Student: Which surface of the target, a DUF3108 domain-containing protein, does this minibinder cover?

The target sequence is: MDSRTNPLRRLAIVIAGLTGAMLAGSPAMAQGSAQFTYRVSHSVFGDIGTYTNTIEPTRDGATVKTQAHFEVKMMGVRMYREEADRTERWQGNRLVSFRGVTDKGNGPQEVKGEARGNSFVINSPEGTITAPWSVHPANPWSLSFLHSNTMMRPDTGKLEQVRIGSGQETAVKIDKANIPAVKYEVDGSTKYTVWLDSRGVPVKFLVDDDTGKVTFTLAKCVGCNAEISQLEKR

The starting binder is: SSYFLSYDFKELIRKSKEVVEKIKAESKDPEILADAAEAEKLQEEAEKAPPDSEEIKAITRKVNEILMKALAKLAQ

The predicted pose of the binder on its target:
Amino acid sequence: MDSRTNPLRRLAIVIAGLTGAMLAGSPAMAQGSAQFTYRVSHSVFGDIGTYTNTIEPTRDGATVKTQAHFEVKMMGVRMYREEADRTERWQGNRLVSFRGVTDKGNGPQEVKGEARGNSFVINSPEGTITAPWSVHPANPWSLSFLHSNTMMRPDTGKLEQVRIGSGQETAVKIDKANIPAVKYEVDGSTKYTVWLDSRGVPVKFLVDDDTGKVTFTLAKCVGCNAEISQLEKR
Amino acid sequence: SSYFLSYDFKELIRKSKEVVEKIKAESKDPEILADAAEAEKLQEEAEKAPPDSEEIKAITRKVNEILMKALAKLAQ
């Protein structure tokens, strides 16, 4: 914790110290997984749960695992519930497979996707559709994986056309700290906003929703000194 | 209809009626009961609105806001 490069690389020096002596048995992927846990808050209902991305570097890309646990209760009445478990596999900047299970109280719904040639074939309870190879799921874990104009909804497999705005330098308040960030807007049939710190970590995202606004704020980060930008170059 | 959450608005309204009945059972405060009555009027309007319409979405937002205000008063 004694060094910050690009003022936001908190433990890179400690991680770098492992590469020389440990390489006899260590792969080039240095430190393995990073886990980002978000506290999720609704503008009307308050805190509704957690959203967790676990990014596992691979030789030629990454595996991203997502867990979502949302619940809204009013006087013991469950107004809303969602449990989700999802896995993305990436080779470079291409999504090559997806599997997601989402349960909103009516049983699990599954979405599966696999790369086929220049396409990504999506199977869901509503049938089979074909997306361009550049498709990405609605899961902001790095800007470069949001860089295409075709977005898949991970709970339904439906496609949306989106535009990602140019970044805006700003600061975002997390708890009592102001963190330098770049803000990006993702616009389609609706909108969400992502704030990335200087490491490329999404520290906050804000979702326009039919019932209000939903804010995801980074609450815990394990292994967050991993080189996220190196994953994007693969 | 957001990229991350989606709702069954008729079901949300149905469940919000259960919340109103609980509020009325737990309070005699005229301000809280007025909130409950306002929510009931809006719930009746929502029952007439088409599913997934902009109408039912707007009504649902109002119902949820009123209920959260009533619950905050009830908790003090």

Tutor: It covers a largely hydrophobic face of strands and the adjoining loops. The binder's N-terminal loop lies across the strands, while its first and third helices meet the target's methionine-rich stretch from Met74 to Met79 and an acidic loop around Asp210. All structures and outcomes here are computed, with nothing measured experimentally.

Student: What do the binder mutations Leu5Glu and Met68Ile do together?

Tutor: Leu5, in the N-terminal loop, rests against target Phe70, Tyr80 and Val214; Met68, in helix 3, meets target Val44, Phe45 and Met74. The candidate ranks lower than its parent, meaning the best design so far. The binder shifts, Glu5 forms a salt bridge with target Arg153, and Ile68 loses target Phe45. Lost hydrophobic packing at either site could be responsible.

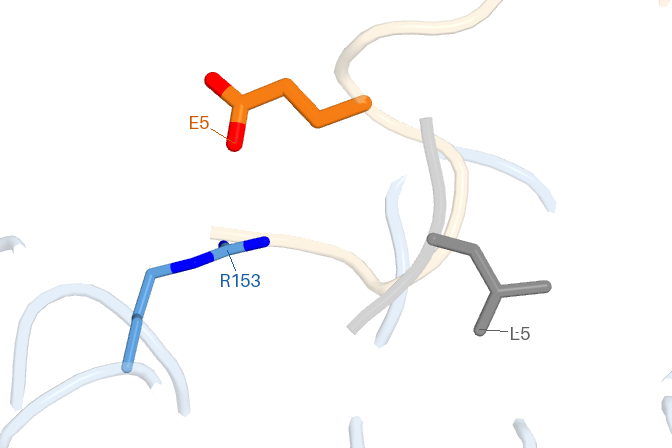
Leu5Glu beside target Arg153, with the old binder laid onto the new pose, the old side chain gray, the new one orange and target residues blue. Each close-up shows one of several predicted models, with close polar atoms joined by dashes; a bond that most other predictions lack is treated as absent in the text.

Student: What about Leu5Phe alone?

Tutor: It replaces the same leucine on the same hydrophobic patch, and is predicted to weaken binding greatly. No reliable pose emerges, so contacts cannot explain why.

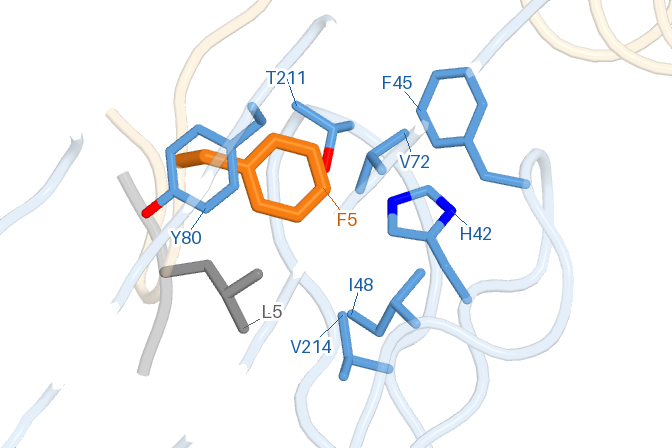
Leu5Phe with target residues including Phe45, Tyr80 and Val214.

Student: And Phe9Trp with Glu65Arg?

Tutor: Phe9, in helix 1, touches target Asp210 and Thr211, and Glu65, in helix 3, touches target Val44. The ranking hardly moves. Both replacements keep those partners, suggesting that the larger ring and reversed charge add little.

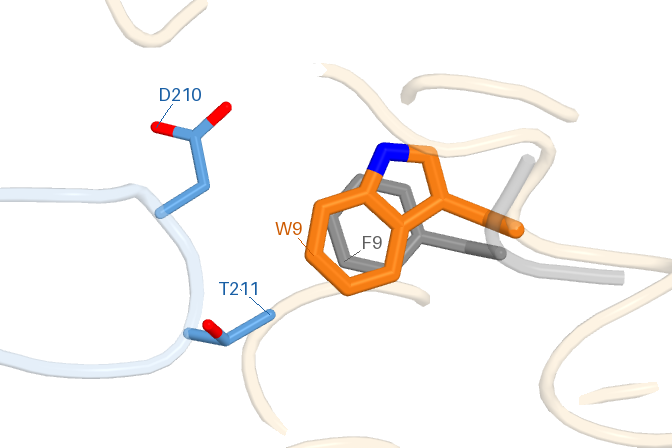
Phe9Trp beside target Asp210 and Thr211.

Student: How does Ala39Val fare?

Tutor: Ala39 sits in helix 2, without lasting contact with the target. The mutation is predicted to improve binding, and this candidate becomes the parent. Valine makes no lasting contact either; it might help the binder's own packing, but the interface offers no explanation.

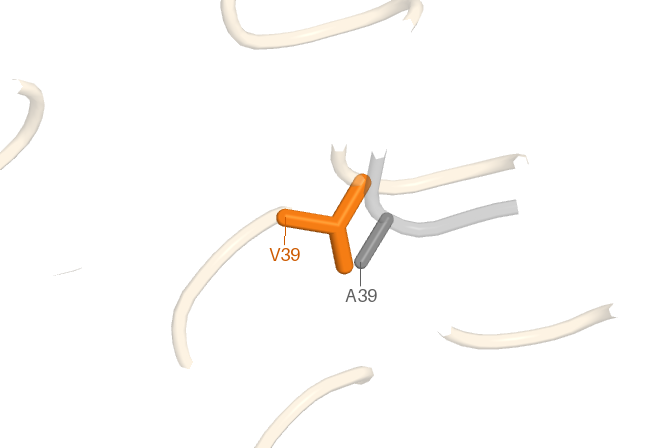
Ala39Val, with no target residue near enough to draw.

Student: What happens with Glu26Ala?

Tutor: Glu26, in helix 1, leans on target Met75. Predicted binding is essentially unchanged, so the parent stays. Alanine only grazes that methionine, which suggests the contact is dispensable.

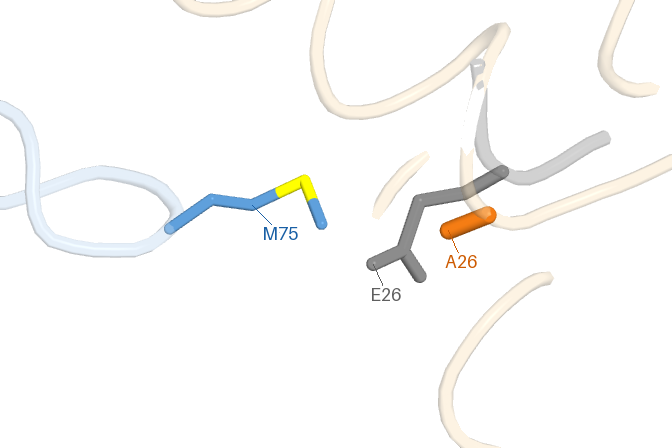
Glu26Ala beside target Met75.

Student: And Glu26Gly combined with Arg61Tyr?

Tutor: Besides Glu26 on target Met75, this changes Arg61 in helix 3, which lies against target Asp210 and Thr211 and hydrogen-bonds to the Asp210 backbone. The pair is predicted to impair binding. Gly26 loses its contact, and Tyr61 retains only target Thr211. The missing hydrogen bond is a plausible cause, though glycine may also loosen the helix.

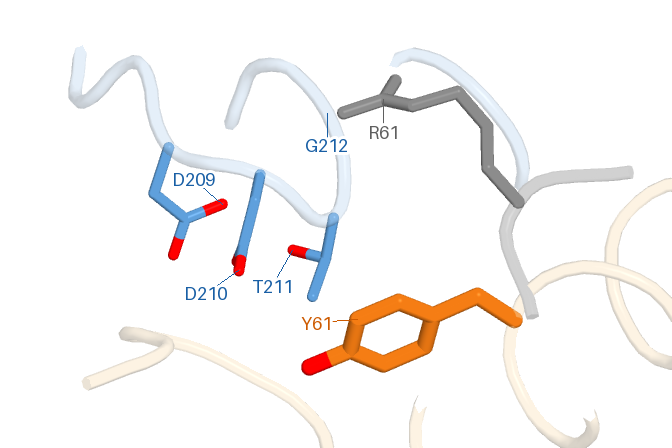
Arg61Tyr with target Asp209, Asp210, Thr211 and Gly212.

Student: What about Lys22Arg with Arg61Leu?

Tutor: Lys22, in helix 1, touches target Met75 and Val77 and hydrogen-bonds to the Met75 backbone, while Arg61 holds the target's acidic loop. This candidate ranks far lower. Arg22 preserves lysine's contacts, but Leu61 loses target Asp210, and binder Tyr7 loses its hydrogen bond to target Asp209. Suspicion falls on leucine, whose side chain cannot donate a hydrogen bond, although neither mutation is isolated.

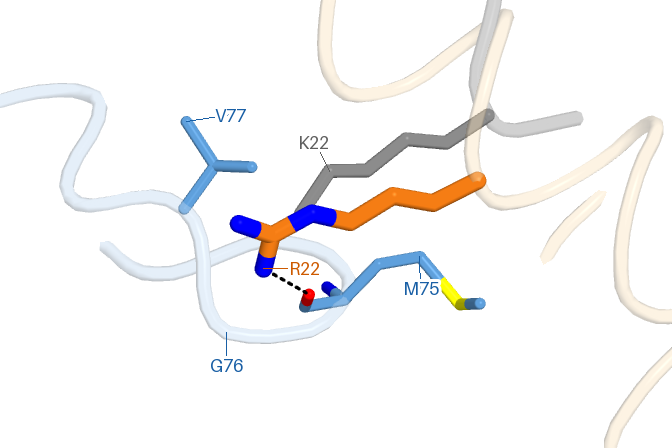
Lys22Arg with target Met75, Gly76 and Val77.

Student: What does Tyr3Trp do?

Tutor: In the parent, Tyr3 of the N-terminal loop nestles among target Met151, Glu160, Thr190 and Tyr192. Tryptophan is predicted to weaken binding. It leaves target Glu160, reaches target Ala138, Arg153 and Val207, and hydrogen-bonds through its backbone to target Lys104. Binder Ser1 meanwhile loses its backbone bond to target Arg153, so the bulkier ring may gain contacts by unsettling the loop.

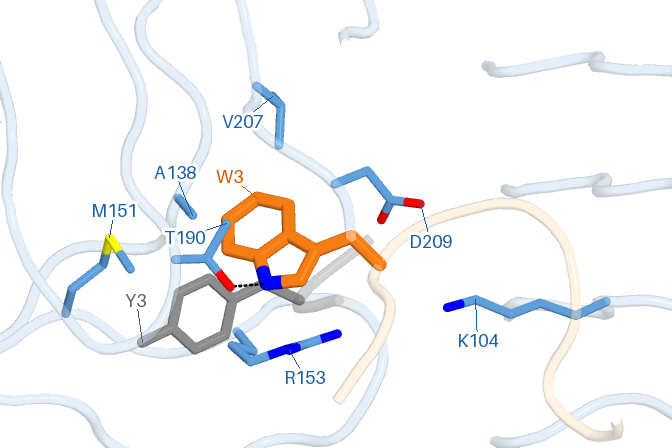
Tyr3Trp, with the old binder laid onto the new pose, among target residues including Lys104, Met151, Arg153 and Val207.

Student: And Glu65Arg with Leu67Met?

Tutor: These helix 3 residues touch target Val44 and Met74, respectively. The candidate ranks about level with the parent and is not kept. Arg65 only brushes its partner, while Met67 maintains the packing, probably because it resembles leucine in size and greasiness.

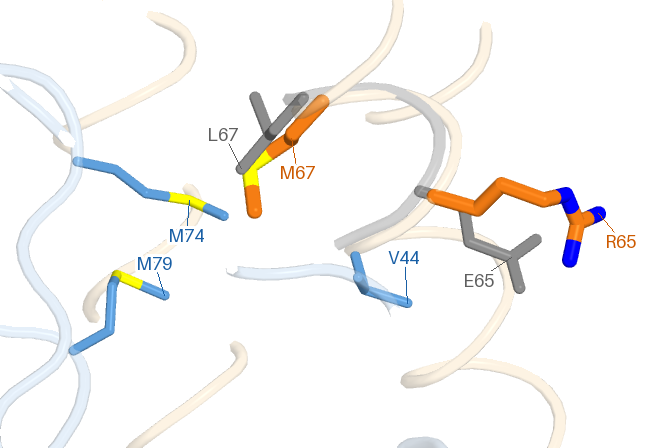
Leu67Met and Glu65Arg with target Val44, Met74 and Met79.

Student: How about Pro51Asp with Lys57Arg?

Tutor: Pro51 lies in a binder loop with no persistent target contact; Lys57, in helix 3, rests on target Asp210 and forms a salt bridge with it. Together the mutations are predicted to impair binding. Asp51 finds no partner, and Arg57 scarcely meets target Asp210. The lost bridge may matter, but so may removing a loop-stiffening proline.

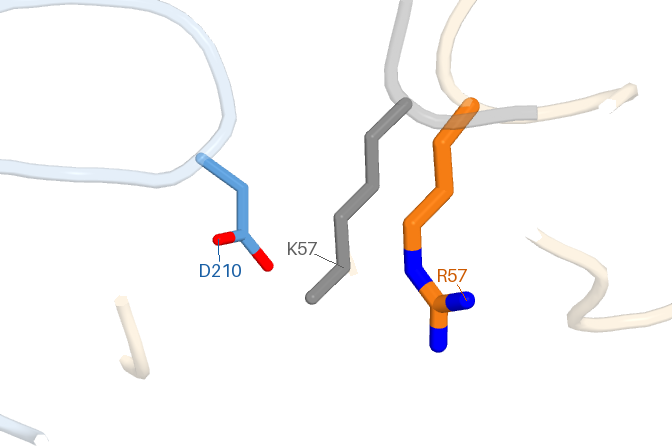
Lys57Arg beside target Asp210.

Student: What does Lys57Arg do by itself?

Tutor: Now only the lysine paired with target Asp210 changes, and the candidate again ranks lower. Arginine makes the salt bridge here but lacks lysine's packing, and binder Ser1 and Phe4 lose contacts. Charge alone seems insufficient; shape probably counts too.

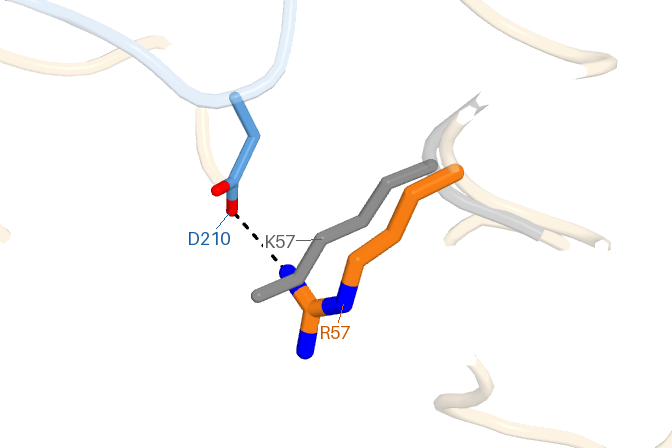
The single mutation Lys57Arg with target Asp210.

Student: And Leu12Ala?

Tutor: Leu12, in helix 1, sits against target Met79. The prediction is much weaker binding. Alanine hardly reaches the methionine, the pose shifts, and binder Leu5 comes off target Phe70. Leucine may help seat the helix and the preceding loop.

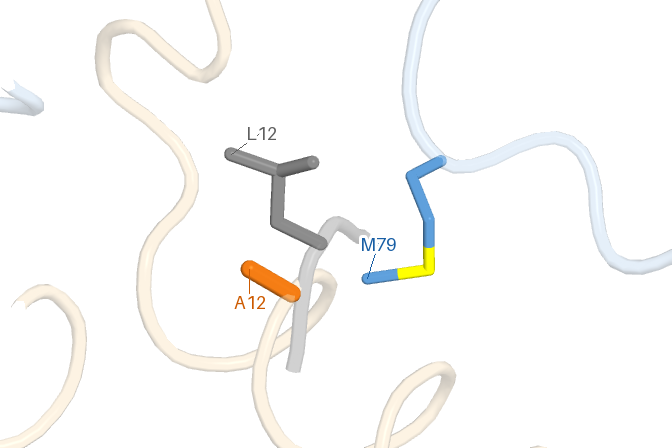
Leu12Ala beside target Met79.

Student: What comes of Glu26Asp?

Tutor: This shortens the side chain lying on target Met75. It makes no appreciable difference to the ranking, and the parent stands. Aspartate keeps the contact, consistent with a tolerant position.

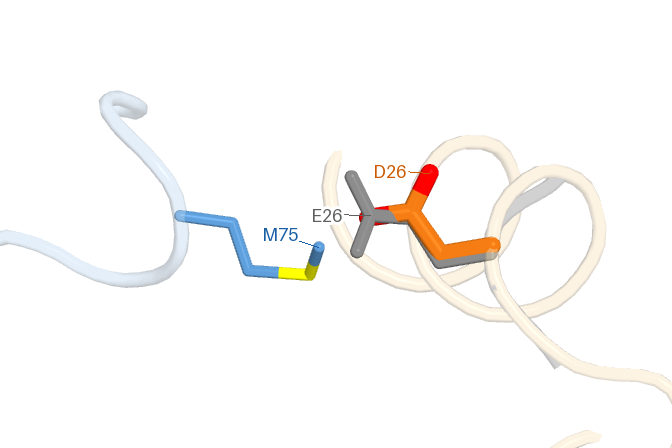
Glu26Asp beside target Met75.

Student: And Ser1Gln with Leu12Phe?

Tutor: In the parent, Ser1 hydrogen-bonds to target Arg153 and Asp210, and Leu12 meets target Met79. The pair is predicted to impair binding severely. Gln1 loses those bonds, while Phe12 still touches the methionine. Contacts also rearrange along binder Ser2, Tyr3 and Phe4, so either larger residue may be displacing that loop.

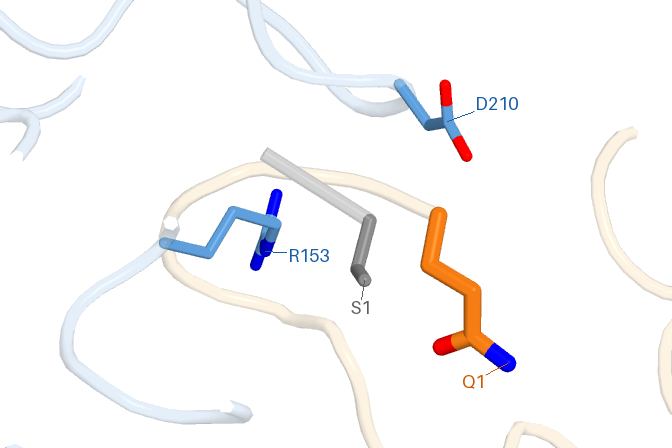
Ser1Gln with target Arg153 and Asp210.

Student: What about Leu5Phe together with Glu26Ala?

Tutor: Leu5 still lies against target Phe70, Tyr80 and Val214, and Glu26 against target Met75. This combination is predicted to strengthen binding and becomes the parent. Phe5 contacts target Phe70, Asp209, Val214 and Phe216, while Ala26 skims target Met75. Binder Tyr3 and Ser6 gain contacts, though others disappear, including that of binder Leu12 with target Met79.

The ring may fill the patch better in this setting. Yet Leu5Phe alone ranks far lower in the starting binder, and Glu26Ala alone is neutral, so the gain seems to depend on combining Phe5 with Ala26, Val39 or both.

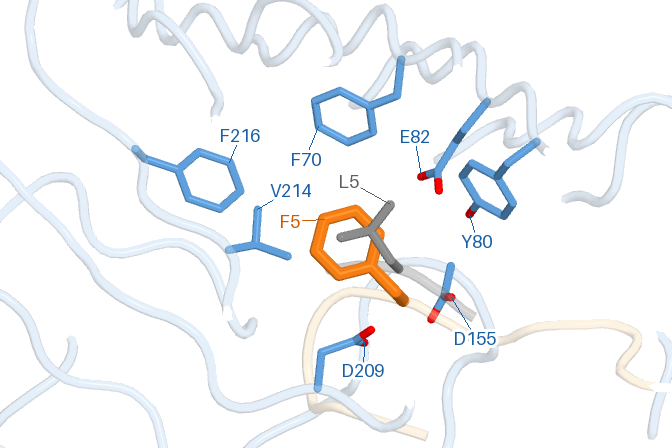
Leu5Phe among target residues including Phe70, Asp209, Val214 and Phe216.

Student: How does Arg61His fare in this parent?

Tutor: Arg61 still touches target Asp210 and Thr211 and bonds to the Asp210 backbone. With histidine, the candidate ranks lower. Of those partners only Thr211 remains, as with tyrosine and leucine, suggesting that arginine's reach and hydrogen-bond donors suit this loop.

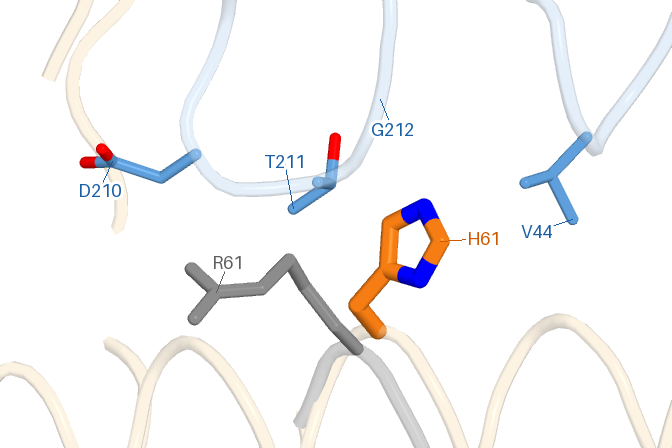
Arg61His with target Val44, Asp210, Thr211 and Gly212.

Student: Which design is best overall?

Tutor: The one carrying Leu5Phe, Glu26Ala and Ala39Val. It ranks higher than the start, and its interface is predicted with confidence.

Its sequence is: SSYFFSYDFKELIRKSKEVVEKIKAASKDPEILADAAEVEKLQEEAEKAPPDSEEIKAITRKVNEILMKALAKLAQ

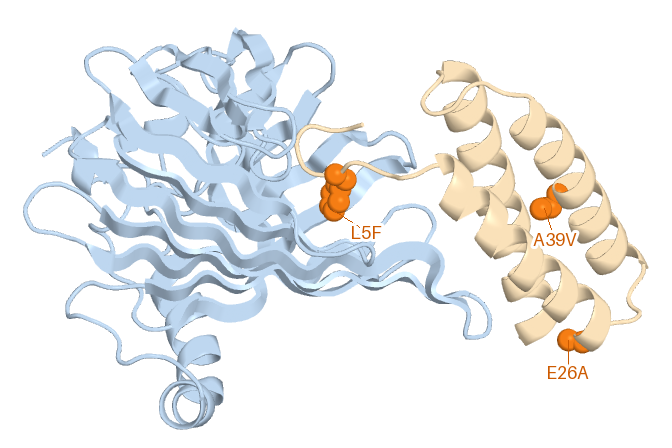
The whole final complex, with the target pale blue, the binder pale orange and the side chains that differ from the start as orange spheres.

Student: So what does this target want from a binder?

Tutor: The predictions favor an aromatic-rich loop across the target's strands, built from binder Tyr3, Phe4, Tyr7 and a hydrophobic residue at position 5, where phenylalanine helps only in the candidate that also has Ala26 and Val39. At the target's acidic loop, they favor binder Lys57 for a closely packed salt bridge and Arg61 for a hydrogen bond to the backbone. Nonpolar binder residues Val19, Ile23, Leu67, Met68, Leu71 and Leu74 cover target Met74 and Met75, though most go unvaried.

They also favor keeping binder Leu12, despite its lost contact in the best design, and tentatively Ser1. Binder positions 9, 26, 65 and 67 tolerate some change. The predictions argue against Tyr3Trp, Lys57Arg, Leu12Ala and replacing Arg61, and, less certainly, against a charge at position 5. On this surface, keeping a charge or enlarging a ring is not enough unless the surrounding contacts accommodate it.